Minibinder replacements against a betaproteobacterial glutaredoxin

The starting design is a helical minibinder of 90 residues that rests its third and fourth helices against a glutaredoxin from Betaproteobacteria. All structures and binding effects here are computational predictions, with no experimental measurement behind them.

Target sequence: MAESSRARPRFTVYSRAYCHLCDDMLEALEALRGEAGFDFEAVDVDADPVLESRFGEFVPVLMHGERELARGRLDSSLVRAYLRDFG

Starting binder sequence: SLEELIRRVREGLEAMREALREAGVDVESERVMRIFERLERLIEEGDFEEVYNLLQDEAFEAEDPDLRRGLRQFGRAVPMKYRRYLAAQQ

A model of the two together, with the target as the first chain:
């Protein structure tokens, strides 16, 4: 029996240094990862002028690929609902 | 120098105040006056990480879109100036 669709979604958090809202979102995602099936990584928008131009005004921005899931503050129920549908 | 960074950020704060006034924001409201007083103190203390975080917090809580936009624009400029200052220290 093949289980070819077991990969966990991997989210990207566009963020920057010393940003406490970014730290709060990353902390909330870390706690949620313990109970939900996803991974995530933080990307520093100040390291890439294209990312800074696109996201810098709005960090933190939570993305899955090109789909925006949240910005500013994380609502864990929205992420859980997304993961149910992503499935 | 730190003194030059403080001067540049203070100039940016005054530019934001004028831009908000031109956009029709009541810059003499108690809320806006409190934001500016806190920013002025933090800038004078050289605490630019907290300047950024205050701007970010107030922008996400602002209901007036003109106030929100001004806070975000200034908040974007502060990390750029601060990064350049930190790089020059090395």
């Amino acid at each position: 029996m093949a289980e070819s669709s077991r990969a966990r979604p991997r989210f990207t958090v566009y963020s920057r240094a010393y940003c406490h809202l970014c730290d709060d979102m990353l902390e909330a995602l870390e706690a949620l990862r313990g109970e939900a099936g996803f991974d995530f990584e933080a990307v520093d928008v100040d390291a890439d002028p294209v990312l800074e131009s696109r996201f810098g005004e709005f960090v933190p921005v939570l993305m899955h690929g090109e789909r925006e899931l949240a910005r500013g503050r994380l609502d864990s129920s929205l992420v859980r609902a997304y993961l149910r549908d992503f499935g | 120098s730190l003194e030059e960074l403080i001067r540049r950020v203070r100039e940016g704060l005054e530019a934001m105040r004028e831009a908000l006034r031109e956009a029709g924001v009541d810059v003499e409201s108690e809320r806006v006056m409190r934001i500016f007083e806190r920013l002025e103190r933090l800038i004078e203390e050289g605490d630019f990480e907290e300047v950024y975080n205050l701007l970010q917090d107030e922008a996400f809580e602002a209901e007036d879109p003109d106030l929100r936009r001004g806070l975000r624009q200034f908040g974007r400029a502060v990390p750029m100036k601060y990064r350049r200052y930190l790089a020059a220290q090395q």

On binder helix 3, E49 lies against target Y18, while Y52 hydrogen bonds to target R16 and touches R16, Y18 and C19. Binder N53 hydrogen bonds to the target backbone at Y18 and H20, and Q56 does so at V59 while leaning on target L21. Further along, binder D57 hydrogen bonds to target H20, F60 covers target L21 and G72, and E61 forms a salt bridge with target R73.

On binder helix 4, R72 lies along target E57 and F58, and R76 pairs with target E52. Binder P79, Y82 and R83 touch target R16, Y18 and D46, respectively. Each mutant is compared with the baseline, meaning the best design so far, and every replacement is in the binder.

Note on Q56W: predicted binding goes down. The glutamine on helix 3 uses its slim amide to reach the backbone of target V59. With tryptophan there, the binder has no reliable placement, so its new contacts are unknown. The indole may be too bulky for this spot with its present neighbours. Q56 stays.

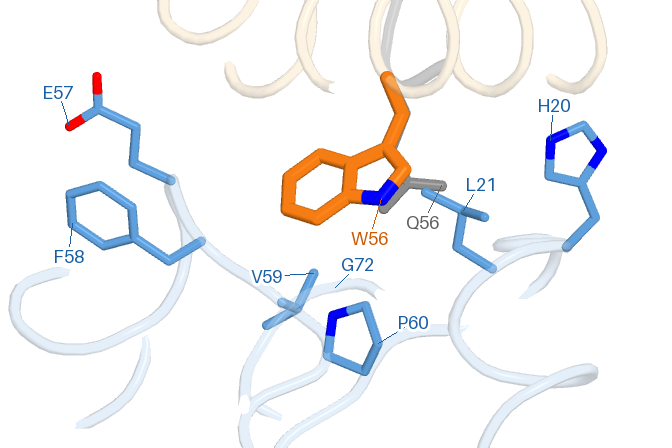
Q56W laid onto the baseline pose, with the old side chain gray, the new one orange, and target residues including L21, F58 and V59 blue. Here and below, any dashes link polar atoms that lie close in one sampled model; only those that persist from model to model count as bonds in the text.

Per the model, Y52L/N53Y probably lowers affinity for the target. These helix 3 replacements remove the hydroxyl that can bond to target R16 and the amide that holds the backbone of target Y18 and H20. No dependable pose emerges. Losing those polar anchors is a plausible cause, though the two effects cannot be separated. Neither replacement is kept.

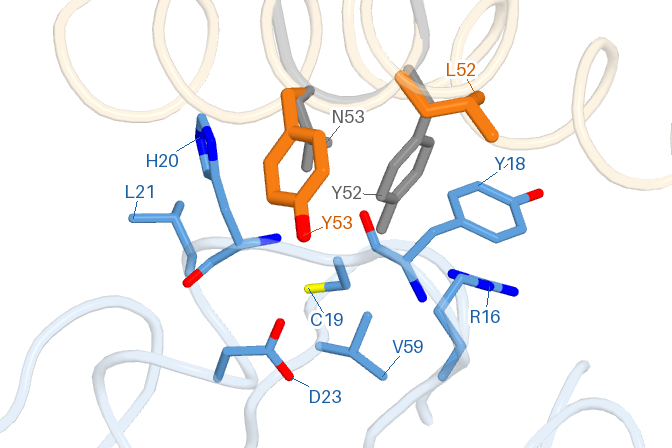
Y52L/N53Y laid onto the baseline pose, near target R16, Y18, C19 and H20.

When R38E/Y82W is modeled, the complex with the target is destabilized. Binder R38, on helix 2, has no lasting target contact, whereas Y82, on helix 4, rests against target Y18. The mutant's position on the target is uncertain. The larger ring might fit poorly, or the charge reversal might disturb the binder itself. The baseline is unchanged.

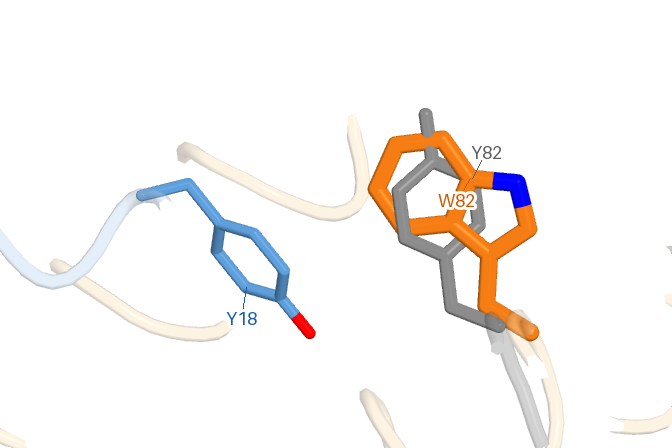
Y82W laid onto the baseline pose beside target Y18.

Following R83I, the target is expected to be bound less well than by the baseline. The arginine on helix 4 lies against target D46, putting a long, positive side chain beside an acid. Isoleucine offers neither the reach nor the charge, which may be why no convincing pose is found. R83 is retained.

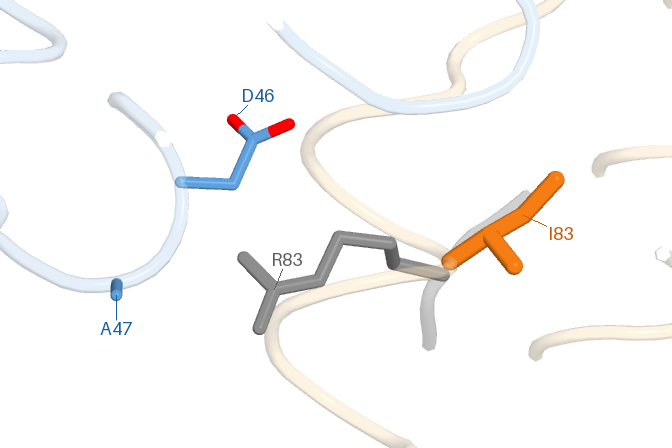
R83I with target D46 and A47.

Note on R72M/P79Y: predicted binding goes up. Both sites are on helix 4. M72 keeps the arginine's contacts with target E57 and F58. Where proline touched only target R16, Y79 spreads across R16, Y18 and D46 and hydrogen bonds to D46 and the backbone of A17. Binder R83 and L86 now reach target Y18, and F60 reaches target R73, although Y52 lets go of target R16 and Y18.

A ring tipped with a hydroxyl suits this partly aromatic, partly polar patch, and removing a proline may also steady the helix. The contacts point toward Y79, but neither replacement is tested alone. Both enter the baseline.

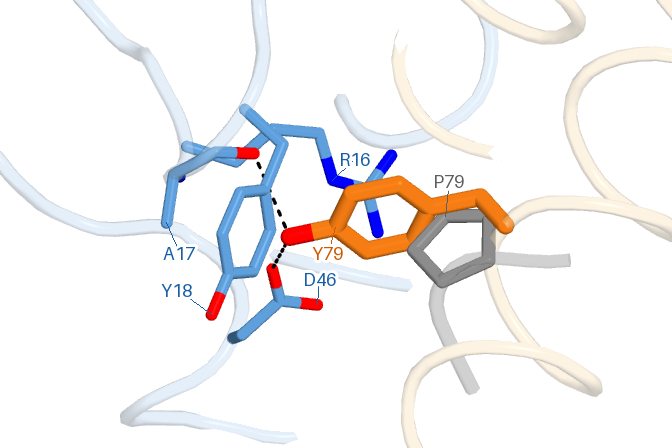
P79Y with target R16, A17, Y18 and D46.

Per the model, F60E/Y79V probably lowers affinity by a wide margin. On helix 3, a charged carboxylate replaces the ring lying on target G72 and R73. On helix 4, valine lacks both the length to span target R16, Y18 and D46 and a hydroxyl for hydrogen bonding. The binder cannot be placed with confidence, and either loss could be responsible. F60 and Y79 stay.

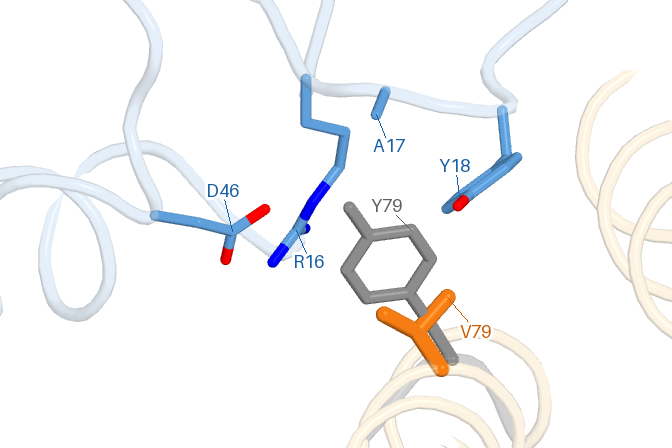
Y79V laid onto the baseline pose among target R16, A17, Y18 and D46.

When D57E/M80Q is modeled, the complex is stabilized. In the current baseline, binder D57 on helix 3 only grazes target L21, and glutamate, one methylene longer, settles against it. On helix 4, M80 brushes target R16 and E52, while Q80 brushes only E52. Binder Y52 also regains contact with target R16. The gain may come from the longer reach at 57, a more polar residue near the target's charges at 80, or both. The pair is carried forward.

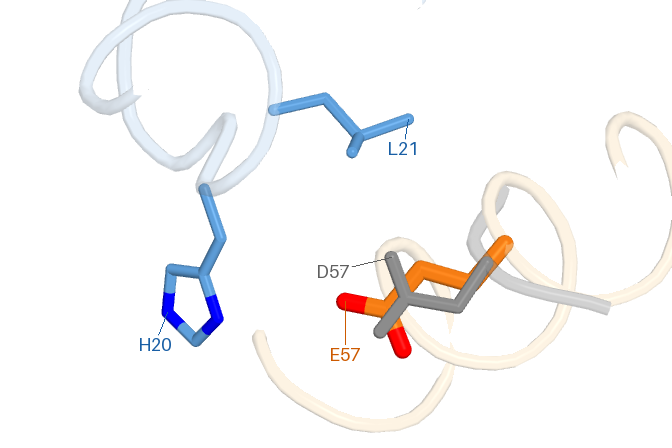
D57E with target H20 and L21.

Following F74L, the target is expected to be bound better than by the baseline. Neither side chain at this helix 4 position makes a persistent target contact, and the one change at the interface is that binder Y52 slips off target R16. The contacts do not explain the gain, though an adjustment in the binder's own packing is possible. L74 joins the baseline.

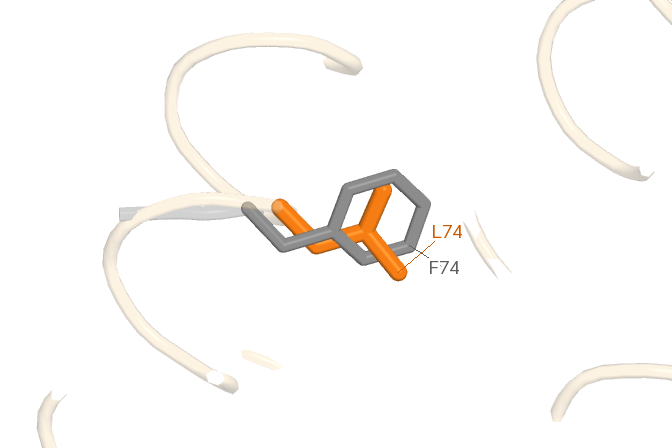
F74L, with no target residue close enough to be drawn.

Note on N53Y/E57D: predicted binding goes down sharply. Binder N53 rests on target C19 and H20 and bonds to the backbone of Y18 and H20, a close approach that tyrosine is unlikely to copy. Aspartate also shortens the binder side chain that reaches target L21. With no trustworthy pose for the mutant, these explanations remain inferences. The pair is dropped.

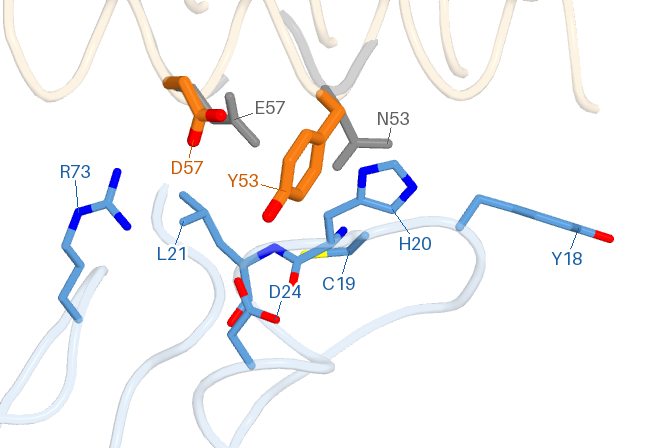
N53Y/E57D laid onto the baseline pose, near target Y18, C19, H20 and L21.

Per the model, Y52L/N53Y on the current baseline probably lowers affinity greatly. Binder Y52 by now touches only target C19, so it seems to have less to lose than in the starting design, but N53 still holds the target backbone. Again the binder finds no settled position, suggesting that leucine next door is not enough to accommodate Y53. The baseline stands.

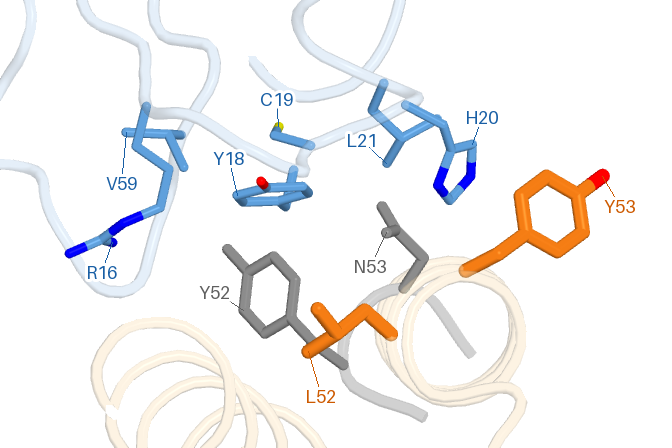
Y52L/N53Y with target R16, Y18, C19, H20, L21 and V59.

When N53S/Y79W is modeled, the complex is strongly destabilized. Serine is polar but may be too short to reach the backbone of target Y18 and H20. Tryptophan is aromatic but is larger than tyrosine and has no hydroxyl to offer target A17 and D46. The pose is unresolved, and hydrogen bonding may suffer on both helices at once. Neither replacement is adopted.

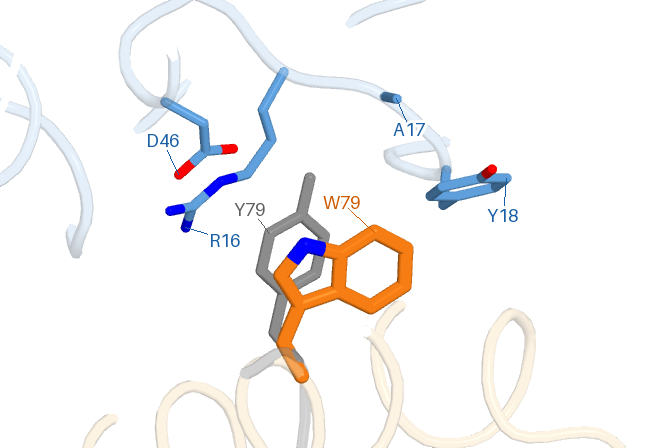
Y79W laid onto the baseline pose beside target R16, A17, Y18 and D46.

Following Q56W on the current baseline, the target is expected to be bound far worse. Binder Q56 still leans on target L21 and bonds to the backbone of V59, and the tryptophan mutant again lacks a credible pose. The replacements accumulated so far apparently do nothing to make room for the indole. Q56 remains.

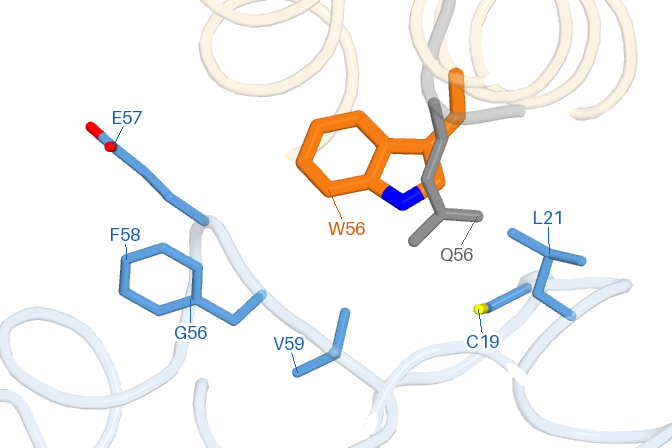
Q56W with target C19, L21, G56, E57, F58 and V59.

Note on E61K/M72Q: predicted binding goes down. Reversing the charge on helix 3 removes the salt bridge to target R73, and K61 finds no stable partner. On helix 4, Q72 touches target F58 just as methionine does. Binder Y52 picks up target R16 and binder R76 picks up target E57, evidently without compensating. The broken ion pair is the likelier cause, though it is not isolated. E61 and M72 stay.

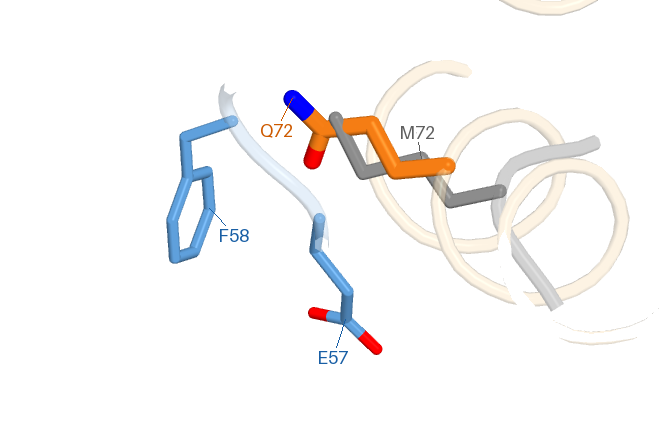
M72Q with target E57 and F58.

Per the model, N53Y alone probably lowers affinity steeply. No other replacement shares the blame this time. The amide that bonds to the backbone of target Y18 and H20 is gone, and no well-defined complex results. With the rest of helix 3 as it stands, the position appears to need a compact hydrogen bonding group. N53 is kept.

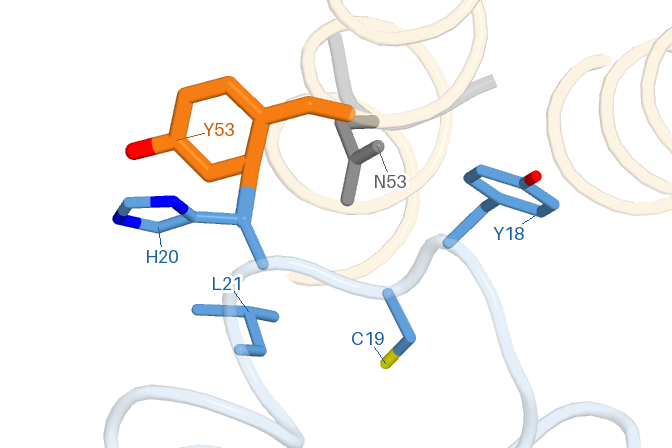
N53Y with target Y18, C19, H20 and L21.

When E57R/Y79L is modeled, the complex is greatly destabilized. Binder R57 gives up target L21 and only skims H20. L79 still touches target Y18 but loses R16, D46 and the tyrosine's hydrogen bonds. The salt bridge from binder E61 to target R73 also breaks, and binder R83 and L86 leave target Y18. Binder Y52 gains target R16, while R76 gains target E57 but sits close to the like charge of R16. Hydrophobic bulk alone seems a poor substitute for tyrosine, although the charge reversal may contribute too. The mutant is set aside.

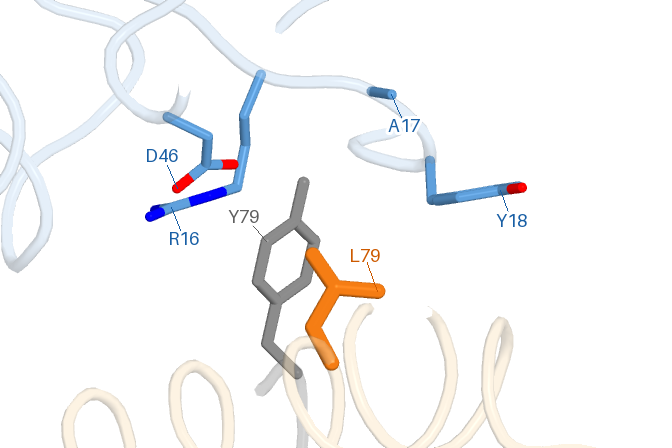
Y79L with target R16, A17, Y18 and D46.

Following Y52L/N53Y/Q56W, the target is expected to be bound better than by the baseline. The pose shifts. Binder L52 touches target Y18 where tyrosine touched C19. Y53 gives up the asparagine's backbone bonds and lies across target Y18, C19 and H20. W56 leaves the glutamine's site at target L21 and V59, covers R16, Y18 and C19, and hydrogen bonds to the backbone of A17. In exchange, binder Y79 loses its hydrogen bonds and its contact with target R16. Binder R76 settles against target E52 but comes near the positive R16.

Q56W, N53Y and Y52L/N53Y each fare far worse on this same baseline, so the gain depends on the combination. A reasonable inference is that each disrupts the old arrangement, while all three together support a new one with broad rings laid over the target loop. All three are kept.

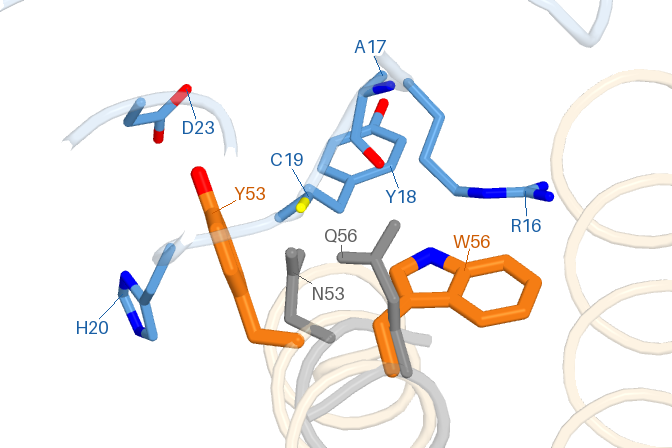
N53Y and Q56W, with the old binder laid onto the new pose, near target R16, A17, Y18, C19 and H20.

This mutant is the best design overall and is predicted to bind far better than the start, with a confidently modeled interface. It carries Y52L/N53Y/Q56W/D57E/R72M/F74L/P79Y/M80Q.

Final binder sequence: SLEELIRRVREGLEAMREALREAGVDVESERVMRIFERLERLIEEGDFEEVLYLLWEEAFEAEDPDLRRGLMQLGRAVYQKYRRYLAAQQ

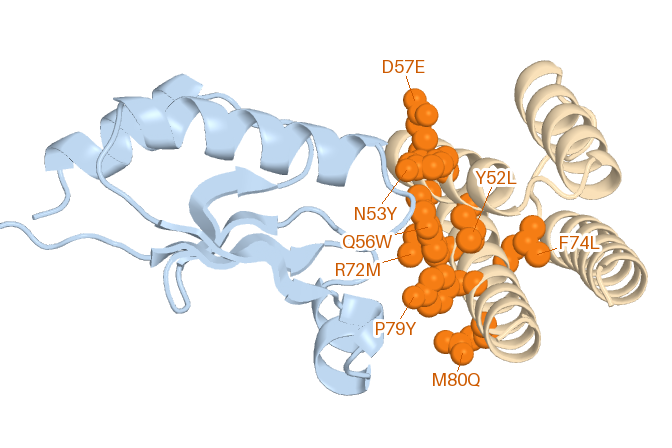
The whole final complex, with the target pale blue, the binder pale orange and the side chains that differ from the start as orange spheres.

The predictions favor a binder that covers the target from R16 to H20, above all Y18, which meets binder E49, L52, Y53, W56, Y79 and Y82. Helix 3 can hold the target backbone with the amides N53 and Q56, but it does better with leucine, tyrosine and tryptophan together at 52, 53 and 56. At binder 79 the favored residue is tyrosine, long enough to span target Y18 and D46. Valine, leucine and tryptophan there all appear in far poorer mutants, though always alongside another replacement.

Around that center, the predictions favor binder F60 against target L21 and G72, an acid at 61 facing target R73, and arginines at 68 and 76 facing target E57 and E52. Leucine at binder 74 helps without a steady target contact, while binder E57, M72 and Q80 are supported only as members of pairs. They disfavor isoleucine for binder R83 in the starting design and, on evidence from paired replacements, an acid at 60 or a positive charge at 61. Most consistently, they disfavor a large ring at binder 53 or 56 without the accompanying changes at the neighbouring positions.